# Nanobody design against a PVC group acylphosphatase

The target is an acylphosphatase from the PVC group: MKLCRSAVNRYKHEMVSEEMKRLHIVFSGRVQGVGFRYAICQIAEPFDVTGFVRNLWDGDVEIVAEGAQQVLADFLIAVRDSRLARYVTGEQLSWGSAAGEYNEFGIAY

Starting nanobody (numbered sequentially, not by an antibody scheme): QVQLVESGGGLVQAGGSLRLSCAASGSVSSSDSMGWYRQAPGKQRELVAAINGRGSTWYADSVKGRFTLSRDNAKNTVYLQMNSLKPEDTAVYYCNVLGRSKYWGQGTQVTVSS

The predicted pose of the binder on its target:
Amino acid sequence: MKLCRSAVNRYKHEMVSEEMKRLHIVFSGRVQGVGFRYAICQIAEPFDVTGFVRNLWDGDVEIVAEGAQQVLADFLIAVRDSRLARYVTGEQLSWGSAAGEYNEFGIAY
Amino acid sequence: QVQLVESGGGLVQAGGSLRLSCAASGSVSSSDSMGWYRQAPGKQRELVAAINGRGSTWYADSVKGRFTLSRDNAKNTVYLQMNSLKPEDTAVYYCNVLGRSKYWGQGTQVTVSS
């Protein structure tokens, strides 16, 4: 039987004694139509992050991720170290406070 | 409180193998994501592998295909099998719960000689 989403979120909130952050990334380059969003979701799976990845109208890809600061830093390194790096020509990155807006990490539209 | 005990390091020739273990206790559950990090002298600690509670893994490109991370939830232990070791793998290896930055164990030294 699958665990209730609220139970999983409650456990993650107990671990939030660390400062929770929001990472916003916009990748430019040949980033649409190459499996980029799917690969980001695969990379995110073992990290305790919530949020989304989506295609933007202008051809860029947007990631929003919330989690502990160290987890987000490690997630960003994992993305930069991945096979996706060869498609990226530019990256815009900003950090902020988490608002607790997401329960999972997935593709948004 | 989390307690983490790393073991299995040692001196090995290039091309050799080692298996690291991380015994976790205290406030660590089988649903926690765990990672192995390494730190060479004068460098920042870097994540080399991660595994979630369901066994899904991630590896840094520098170790992909050579390192395998697994977990035994009954023993609350994670293992890092390191094959085809290279001198650049020389470091102190640490495990931790992802998202926890305050506590680190003593680590286990891995030295790969050419």

All structures and binding changes here come from computational prediction rather than from lab measurement.

## Trial 1: S56E

The first change, S56E, is in CDR2 of the starting design, which serves as the initial template. Predicted binding is reduced. Binder S56 forms a hydrogen bond with target E45, whereas the variant has no reliably placed complex. Glutamate probably suffers from bringing a longer, negatively charged side chain up to another acid. The template keeps S56.

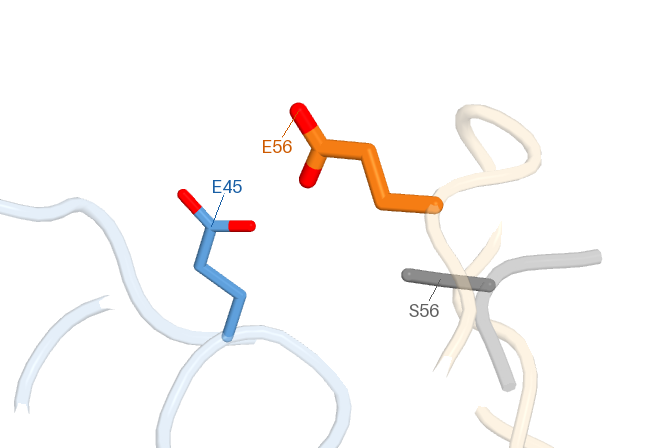
S56E beside target E45, with the old side chain in gray, the new one in orange and target residues in blue. Only one of the repeated predictions is pictured each time, with dashes for its possible hydrogen bonds; the text counts only contacts that most of the models share.

## Trial 2: S31K and R100K

With S31K in CDR1 and R100K in CDR3, predicted binding is essentially unchanged. Binder position 31 has no consistent contact as either residue, while K100 rests against target M15, which the arginine only grazed. The pose moves, bringing binder V2 and Q3 against target K12, H13 and M15 but breaking the hydrogen bond from binder S101 to target E18. These gains and losses may cancel, and neither change is kept.

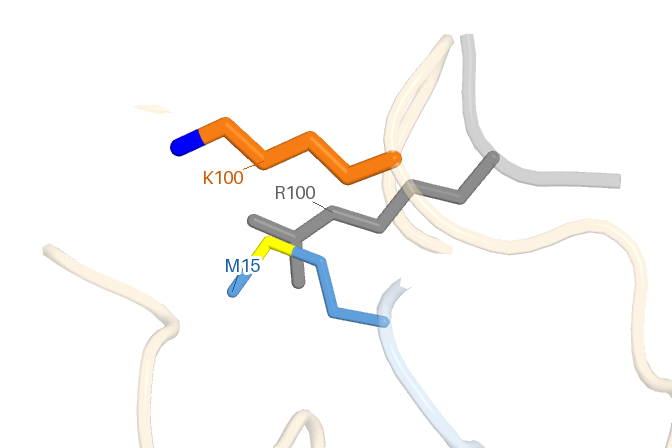
R100K near target M15, with the old binder laid onto the new pose.

## Trial 3: S56R and G99H

Pairing S56R in CDR2 with G99H in CDR3 reduces predicted binding. In the template, binder S56 hydrogen-bonds to target E45, and binder G99 lightly brushes target E18, A68 and V71. The variant cannot be placed with confidence. Arginine could in principle pair with E45, but both replacements add considerable bulk, and either could be responsible. Both are dropped.

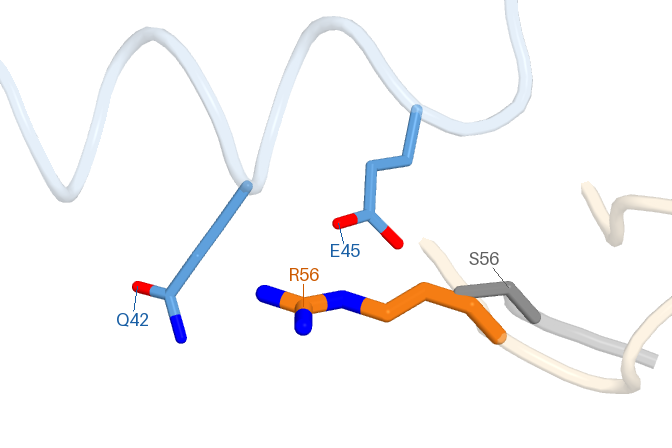
S56R with target Q42 and E45.

## Trial 4: S33R

Predicted binding is reduced by S33R in CDR1. The small hydroxyl-bearing S33 of the binder hydrogen-bonds to target D48 and the backbone of target P46, both in a loop. With arginine, the prediction settles on no dependable arrangement. A positive charge looks suitable next to D48, but the long side chain probably cannot fit where serine reaches the backbone. S33 stays.

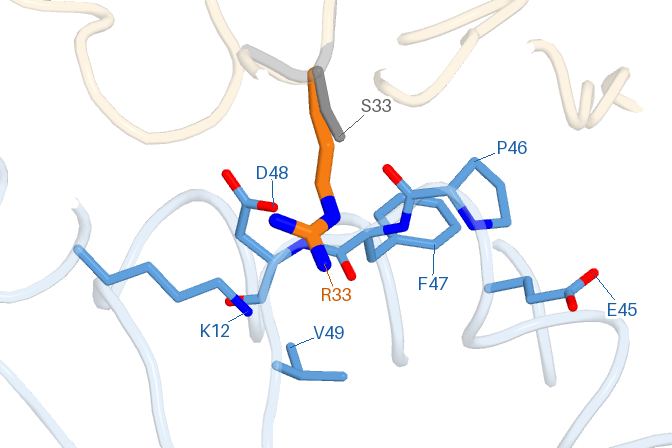
S33R laid onto the earlier pose, among target K12, E45, P46, F47, D48 and V49.

## Trial 5: A50W and N52K

Two CDR2 changes, A50W and N52K, together reduce predicted binding. Binder A50 just reaches target P46, while binder N52 lies against that proline and hydrogen-bonds to the backbone of target E45. No trustworthy complex emerges for the variant. Tryptophan may crowd the loop, or lysine may fail to reproduce the short amide's backbone bond. The template is retained.

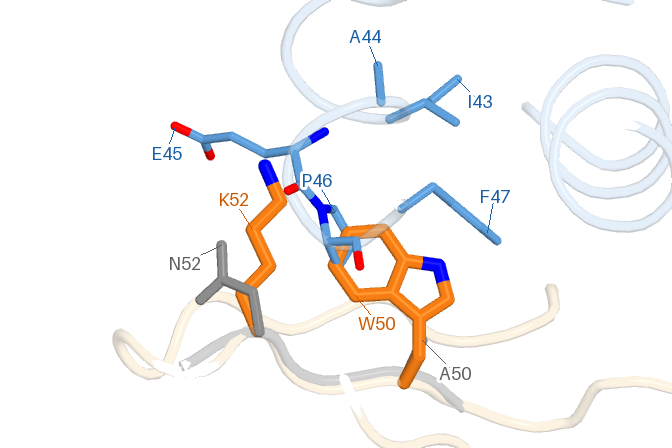
A50W and N52K laid onto the earlier pose, beside target residues I43 to F47.

## Trial 6: S56E and L98R

When S56E in CDR2 is combined with L98R in CDR3, predicted binding is reduced. The template has binder S56 bonded to target E45 and binder L98 against the ring of target F47; the variant's placement is uncertain. Arginine seems a poor substitute in a hydrophobic contact, but S56E is already unfavorable alone, so the loss says little about L98R. Neither is carried forward.

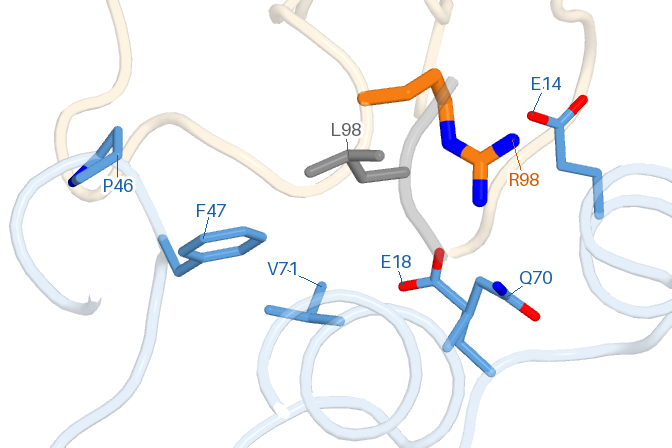
L98R with target E14, E18, P46, F47, Q70 and V71.

## Trial 7: S31Y and L98P

S31Y in CDR1 and L98P in CDR3 improve predicted binding. Binder Y31 makes a glancing contact with target D48, where serine had no steady partner. Binder P98 sits against target Q70 and V71 on a helix, replacing leucine's contact with target F47.

As the pose adjusts, binder A50 meets F47 and binder S33 gains a backbone hydrogen bond to D48, although binder S101 loses its bond to target E18. Proline restricts the backbone and may hold CDR3 in a shape that seats the nanobody better, but this trial cannot separate the two changes. Both enter the template.

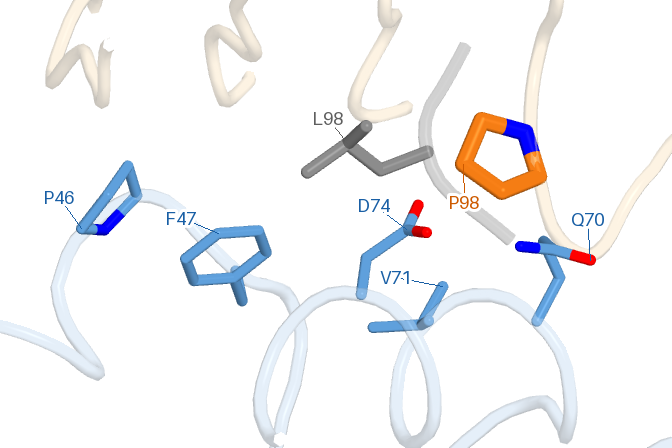
L98P with target P46, F47, Q70, V71 and D74.

## Trial 8: S56E

Applied to the updated template, S56E in CDR2 sharply reduces predicted binding. Binder S56 here lies against target E45, and substituting glutamate again leaves the complex poorly defined. The repeat suggests that a long acidic side chain is unwelcome beside E45 in either pose. Serine is kept.

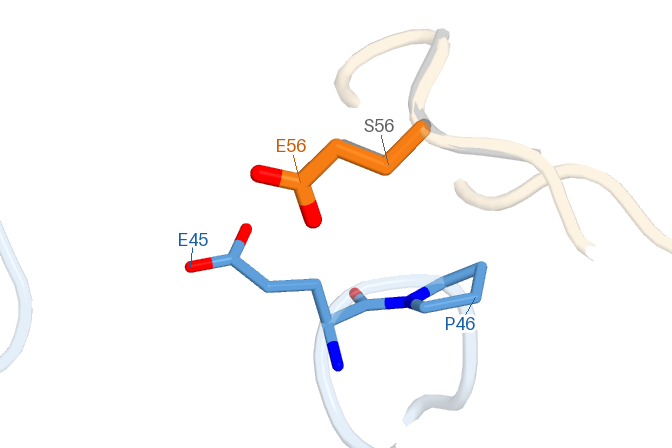
S56E laid onto the earlier pose, next to target E45 and P46.

## Trial 9: G99A

Predicted binding is greatly improved by G99A in CDR3. Binder G99 only skims target V16 and A68, whereas alanine nestles against target D48. The pose shifts, and binder framework residue D61 loses its contact with target D81.

The added methyl group probably fills a small space, and alanine also makes the backbone less flexible than glycine does. Separating the two aspartates may help as well. G99A joins the template.

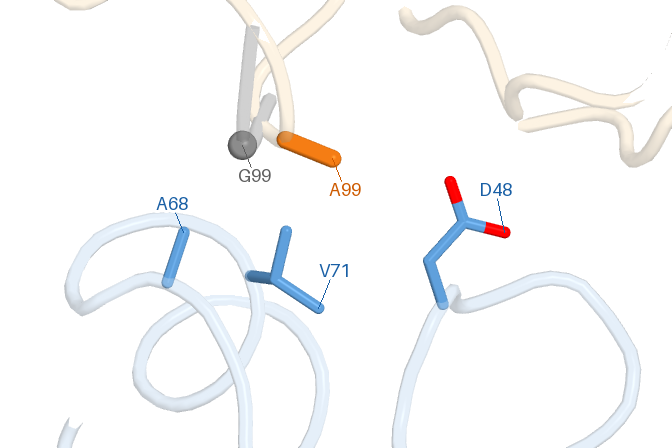
G99A with target D48, A68 and V71, with the old binder laid onto the new pose.

## Trial 10: D32R and S33H

The neighboring CDR1 changes D32R and S33H strongly reduce predicted binding. Binder D32 sits close to the like charge of target D48, but R32 makes only faint contact with it and forms no salt bridge. In a shifted pose, binder H33 keeps the hydrogen bonds involving backbone atoms and leans on target F47, D48 and V71, but loses serine's additional bond to D48.

That lost bond may matter more than the added packing, though either change could cause the decline. Both are discarded.

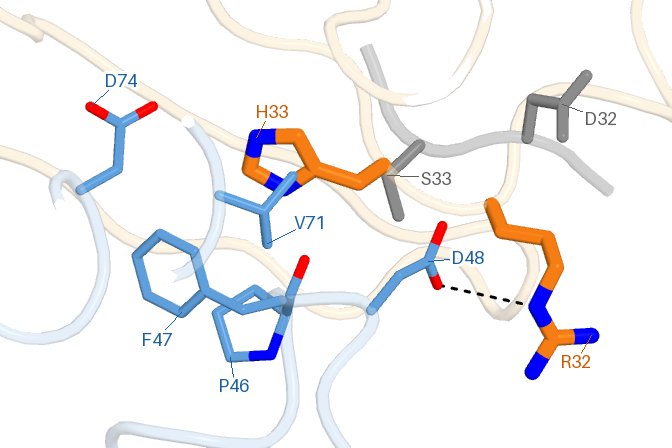
D32R and S33H with target P46, F47, D48, V71 and D74, with the old binder laid onto the new pose.

## Trial 11: S27R and N52Y

With S27R in CDR1 and N52Y in CDR2, predicted binding is markedly reduced. Binder S27 has only a marginal contact with target K12, while binder N52 bonds to the backbone of target E45 and touches P46. The variant has no convincing docked position. Replacing the compact amide with a ring is the likelier cause, although arginine near K12 could add repulsion. The template stands.

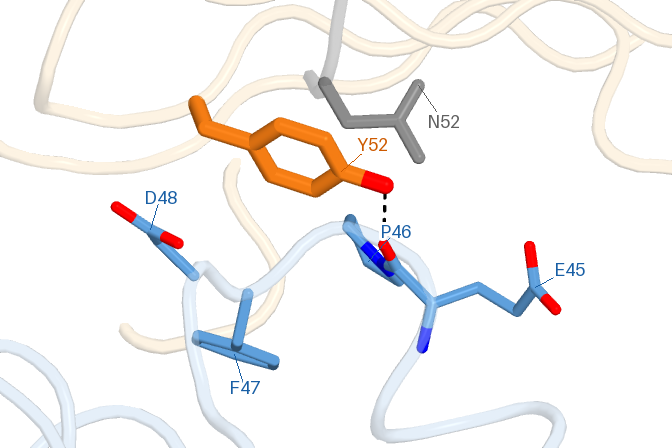
N52Y beside target E45, P46, F47 and D48.

## Trial 12: S33Y and N52H

Predicted binding is greatly reduced by S33Y in CDR1 together with N52H in CDR2. Binder S33 and N52 between them hydrogen-bond to target E45, P46 and D48, largely through the target's backbone. With rings at both positions, the complex can no longer be modelled reliably. Both new residues can form hydrogen bonds, but probably not at such short reach. Neither is kept.

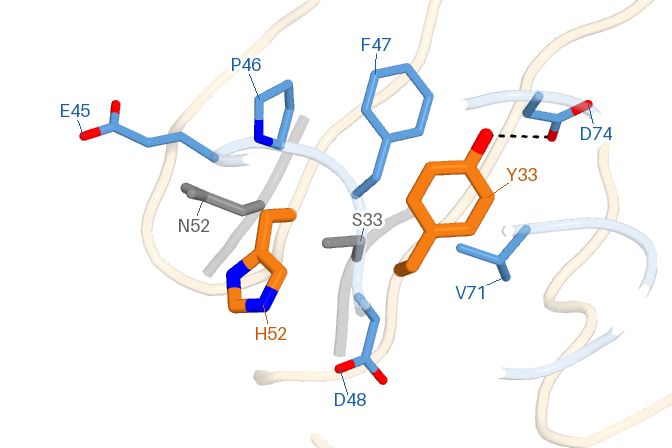
S33Y and N52H with target E45 to D48, V71 and D74.

## Trial 13: S27Y and S33Q

Combining S27Y and S33Q in CDR1 reduces predicted binding substantially. Binder Y27 finds no steady partner, where serine grazed target K12. Binder Q33 contacts target F47 and V71 and makes backbone hydrogen bonds with target D48, but loses serine's bonds to the D48 side chain and the P46 backbone.

The pose moves: binder S56 meets P46, binder D32 draws away from D48, and binder A50 leaves F47. The longer glutamine plausibly displaces the nanobody, although S27Y may contribute. Both changes are set aside.

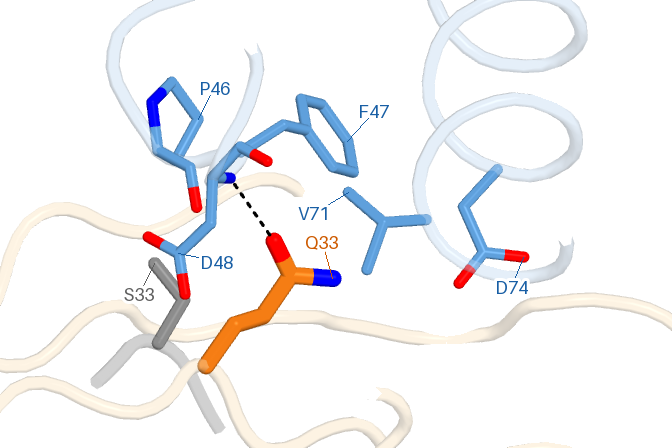
S33Q with target P46, F47, D48, V71 and D74.

## Trial 14: A99L and K102N

In CDR3, A99L and K102N together reduce predicted binding by a wide margin. Binder A99 fits against target D48, and binder K102 has no stable contact. The variant's position on the target is unresolved. Leucine may overfill a space suited to a methyl group, consistent with the earlier pair containing G99H, but neither large residue is tested alone. A99 and K102 remain.

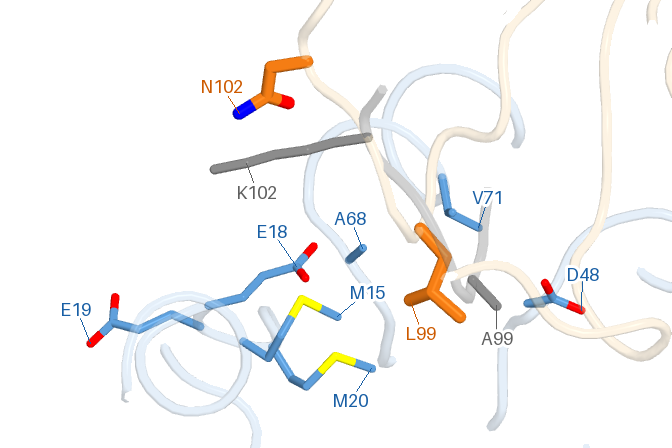
A99L and K102N with target M15, E18, E19, M20, D48, A68 and V71.

## Trial 15: A50G and I51V

A50G and I51V each trim one carbon from CDR2, and predicted binding is strongly reduced. Binder A50 rests on target F47, while binder I51 is only just in reach of target P46. No reliable complex is obtained for the variant. Glycine removes the methyl group facing F47, and valine may alter the support beneath CDR2; the contacts cannot tell these effects apart. The template is left as it is.

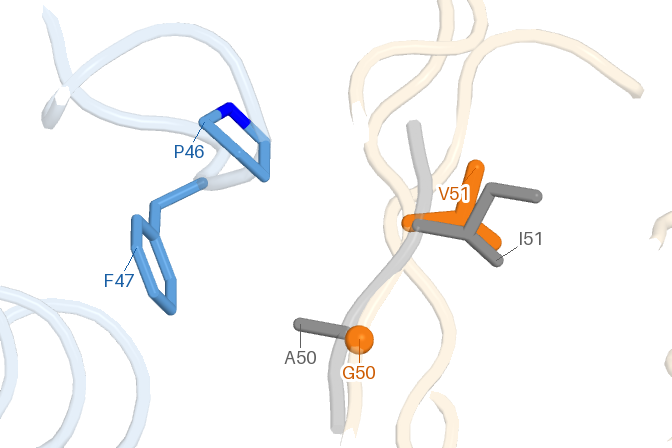
A50G and I51V laid onto the earlier pose, near target P46 and F47.

## Trial 16: P98L

Returning CDR3 position 98 to leucine with P98L greatly reduces predicted binding. Binder P98 lies against target Q70 and V71, and without it the pose becomes uncertain. Because Y31 and A99 are still present, this trial shows that proline itself matters in this template. Leucine is also hydrophobic, so the ring's compact shape or backbone constraint is the likely advantage. P98 is retained.

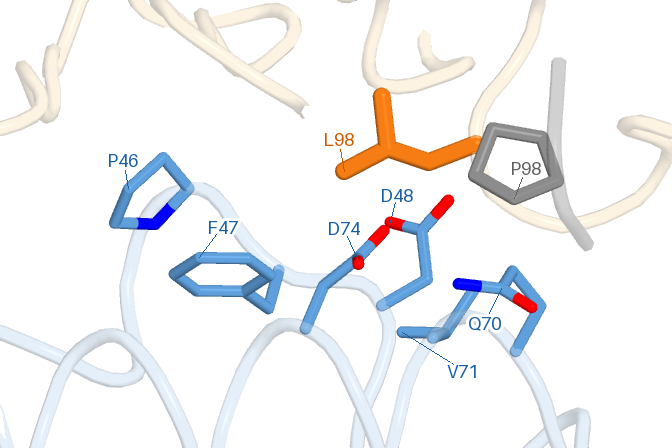
P98L with target P46, F47, D48, Q70, V71 and D74.

## Trial 17: S56A and W58Y

With S56A and W58Y in CDR2, predicted binding is improved. Binder A56 gives up serine's hydrogen bond to target E45 and only brushes E45 and P46. Binder Y58 covers the same target residues as tryptophan, namely P46, F47 and A78, in a shifted pose.

The smaller side chains may let CDR2 settle more comfortably, but the contacts do not explain the gain or assign it to either change. The bond from position 56 is evidently dispensable in this combination. Both changes pass into the template.

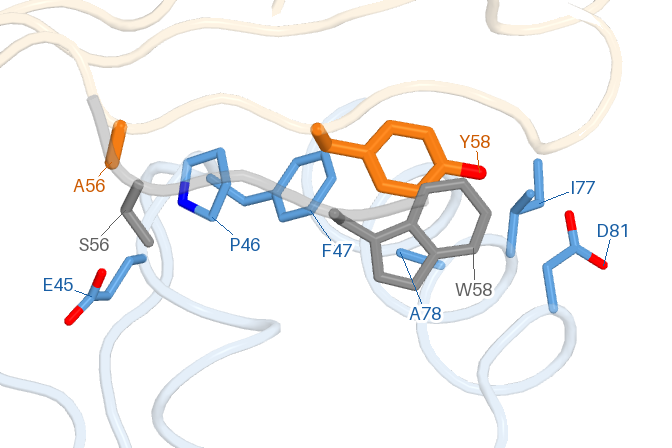
S56A and W58Y with target E45, P46, F47, I77, A78 and D81.

## Trial 18: S33N

S33N in CDR1 sharply reduces predicted binding. Binder N33 still touches target D48 but makes none of serine's hydrogen bonds to P46 and D48. The pose shifts so that binder A56 meets target P46, while binder A50 loses target F47 and binder A99 loses D48. Even a modestly larger polar residue appears to unseat the surrounding contacts, in line with every other replacement tried here. S33 is kept.

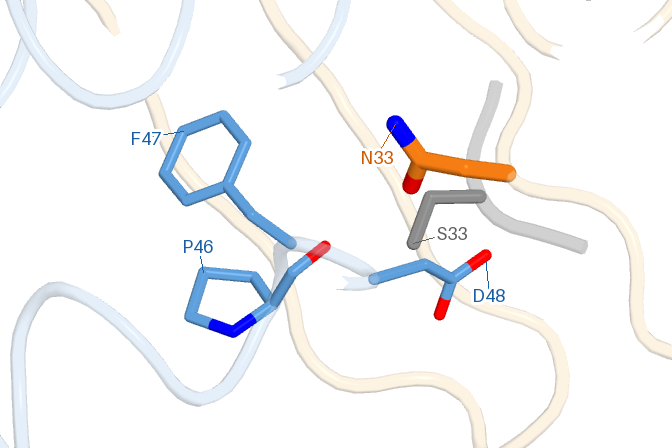
S33N with target P46, F47 and D48.

## The final design

The best design overall is the template from trial 17, carrying S31Y, S56A, W58Y, L98P and G99A. Its predicted binding is greatly improved over the start, and its interface is modelled with confidence.

Final sequence: QVQLVESGGGLVQAGGSLRLSCAASGSVSSYDSMGWYRQAPGKQRELVAAINGRGATYYADSVKGRFTLSRDNAKNTVYLQMNSLKPEDTAVYYCNVPARSKYWGQGTQVTVSS

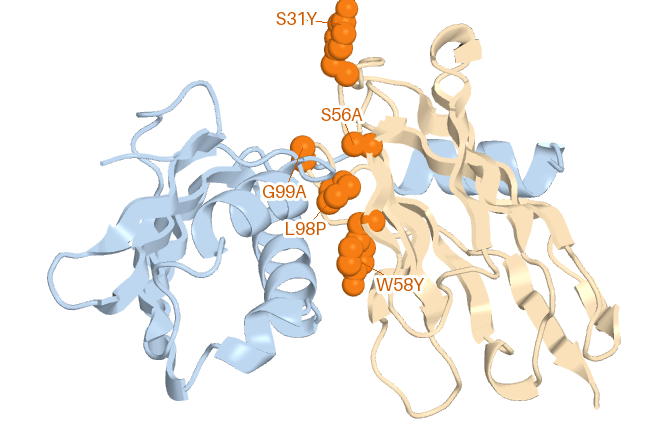
The final complex, with the target in pale blue, the binder in pale orange and side chains that differ from the start as orange spheres.

## What the target wants from a binder

The predictions favor a close fit around target E45, P46, F47 and D48, supported by the helix bearing Q70, V71, D74 and A78. The polar anchors are short: binder S33 bonds to D48 and the P46 backbone, and binder N52 to the E45 backbone. Serine is preferred to every alternative tried at 33, while the support for N52 comes only from paired changes.

Around these anchors, the predictions favor compact packing. Binder P98 meets Q70 and V71, A99 meets D48, and A50 meets F47. An aromatic residue at binder position 58 covers P46, F47 and A78, with tyrosine favored in combination with a small A56. In the binder framework, Y37 hydrogen-bonds to D74 and L47 contacts F47 and D74, though neither is varied. Binder Y31 is carried along without separate evidence of benefit.

The predictions argue against glutamate at binder position 56, leucine at 98, glycine at 99 and anything larger than serine at 33. Bulky residues at 50, 52 and 99 also appear only in unfavorable pairs. Although this face of the target is acidic, no variant adding a positive charge improves predicted binding, and the final design tolerates binder D32 near target D48. Side-chain size and backbone hydrogen bonding appear to count for more here than charge matching.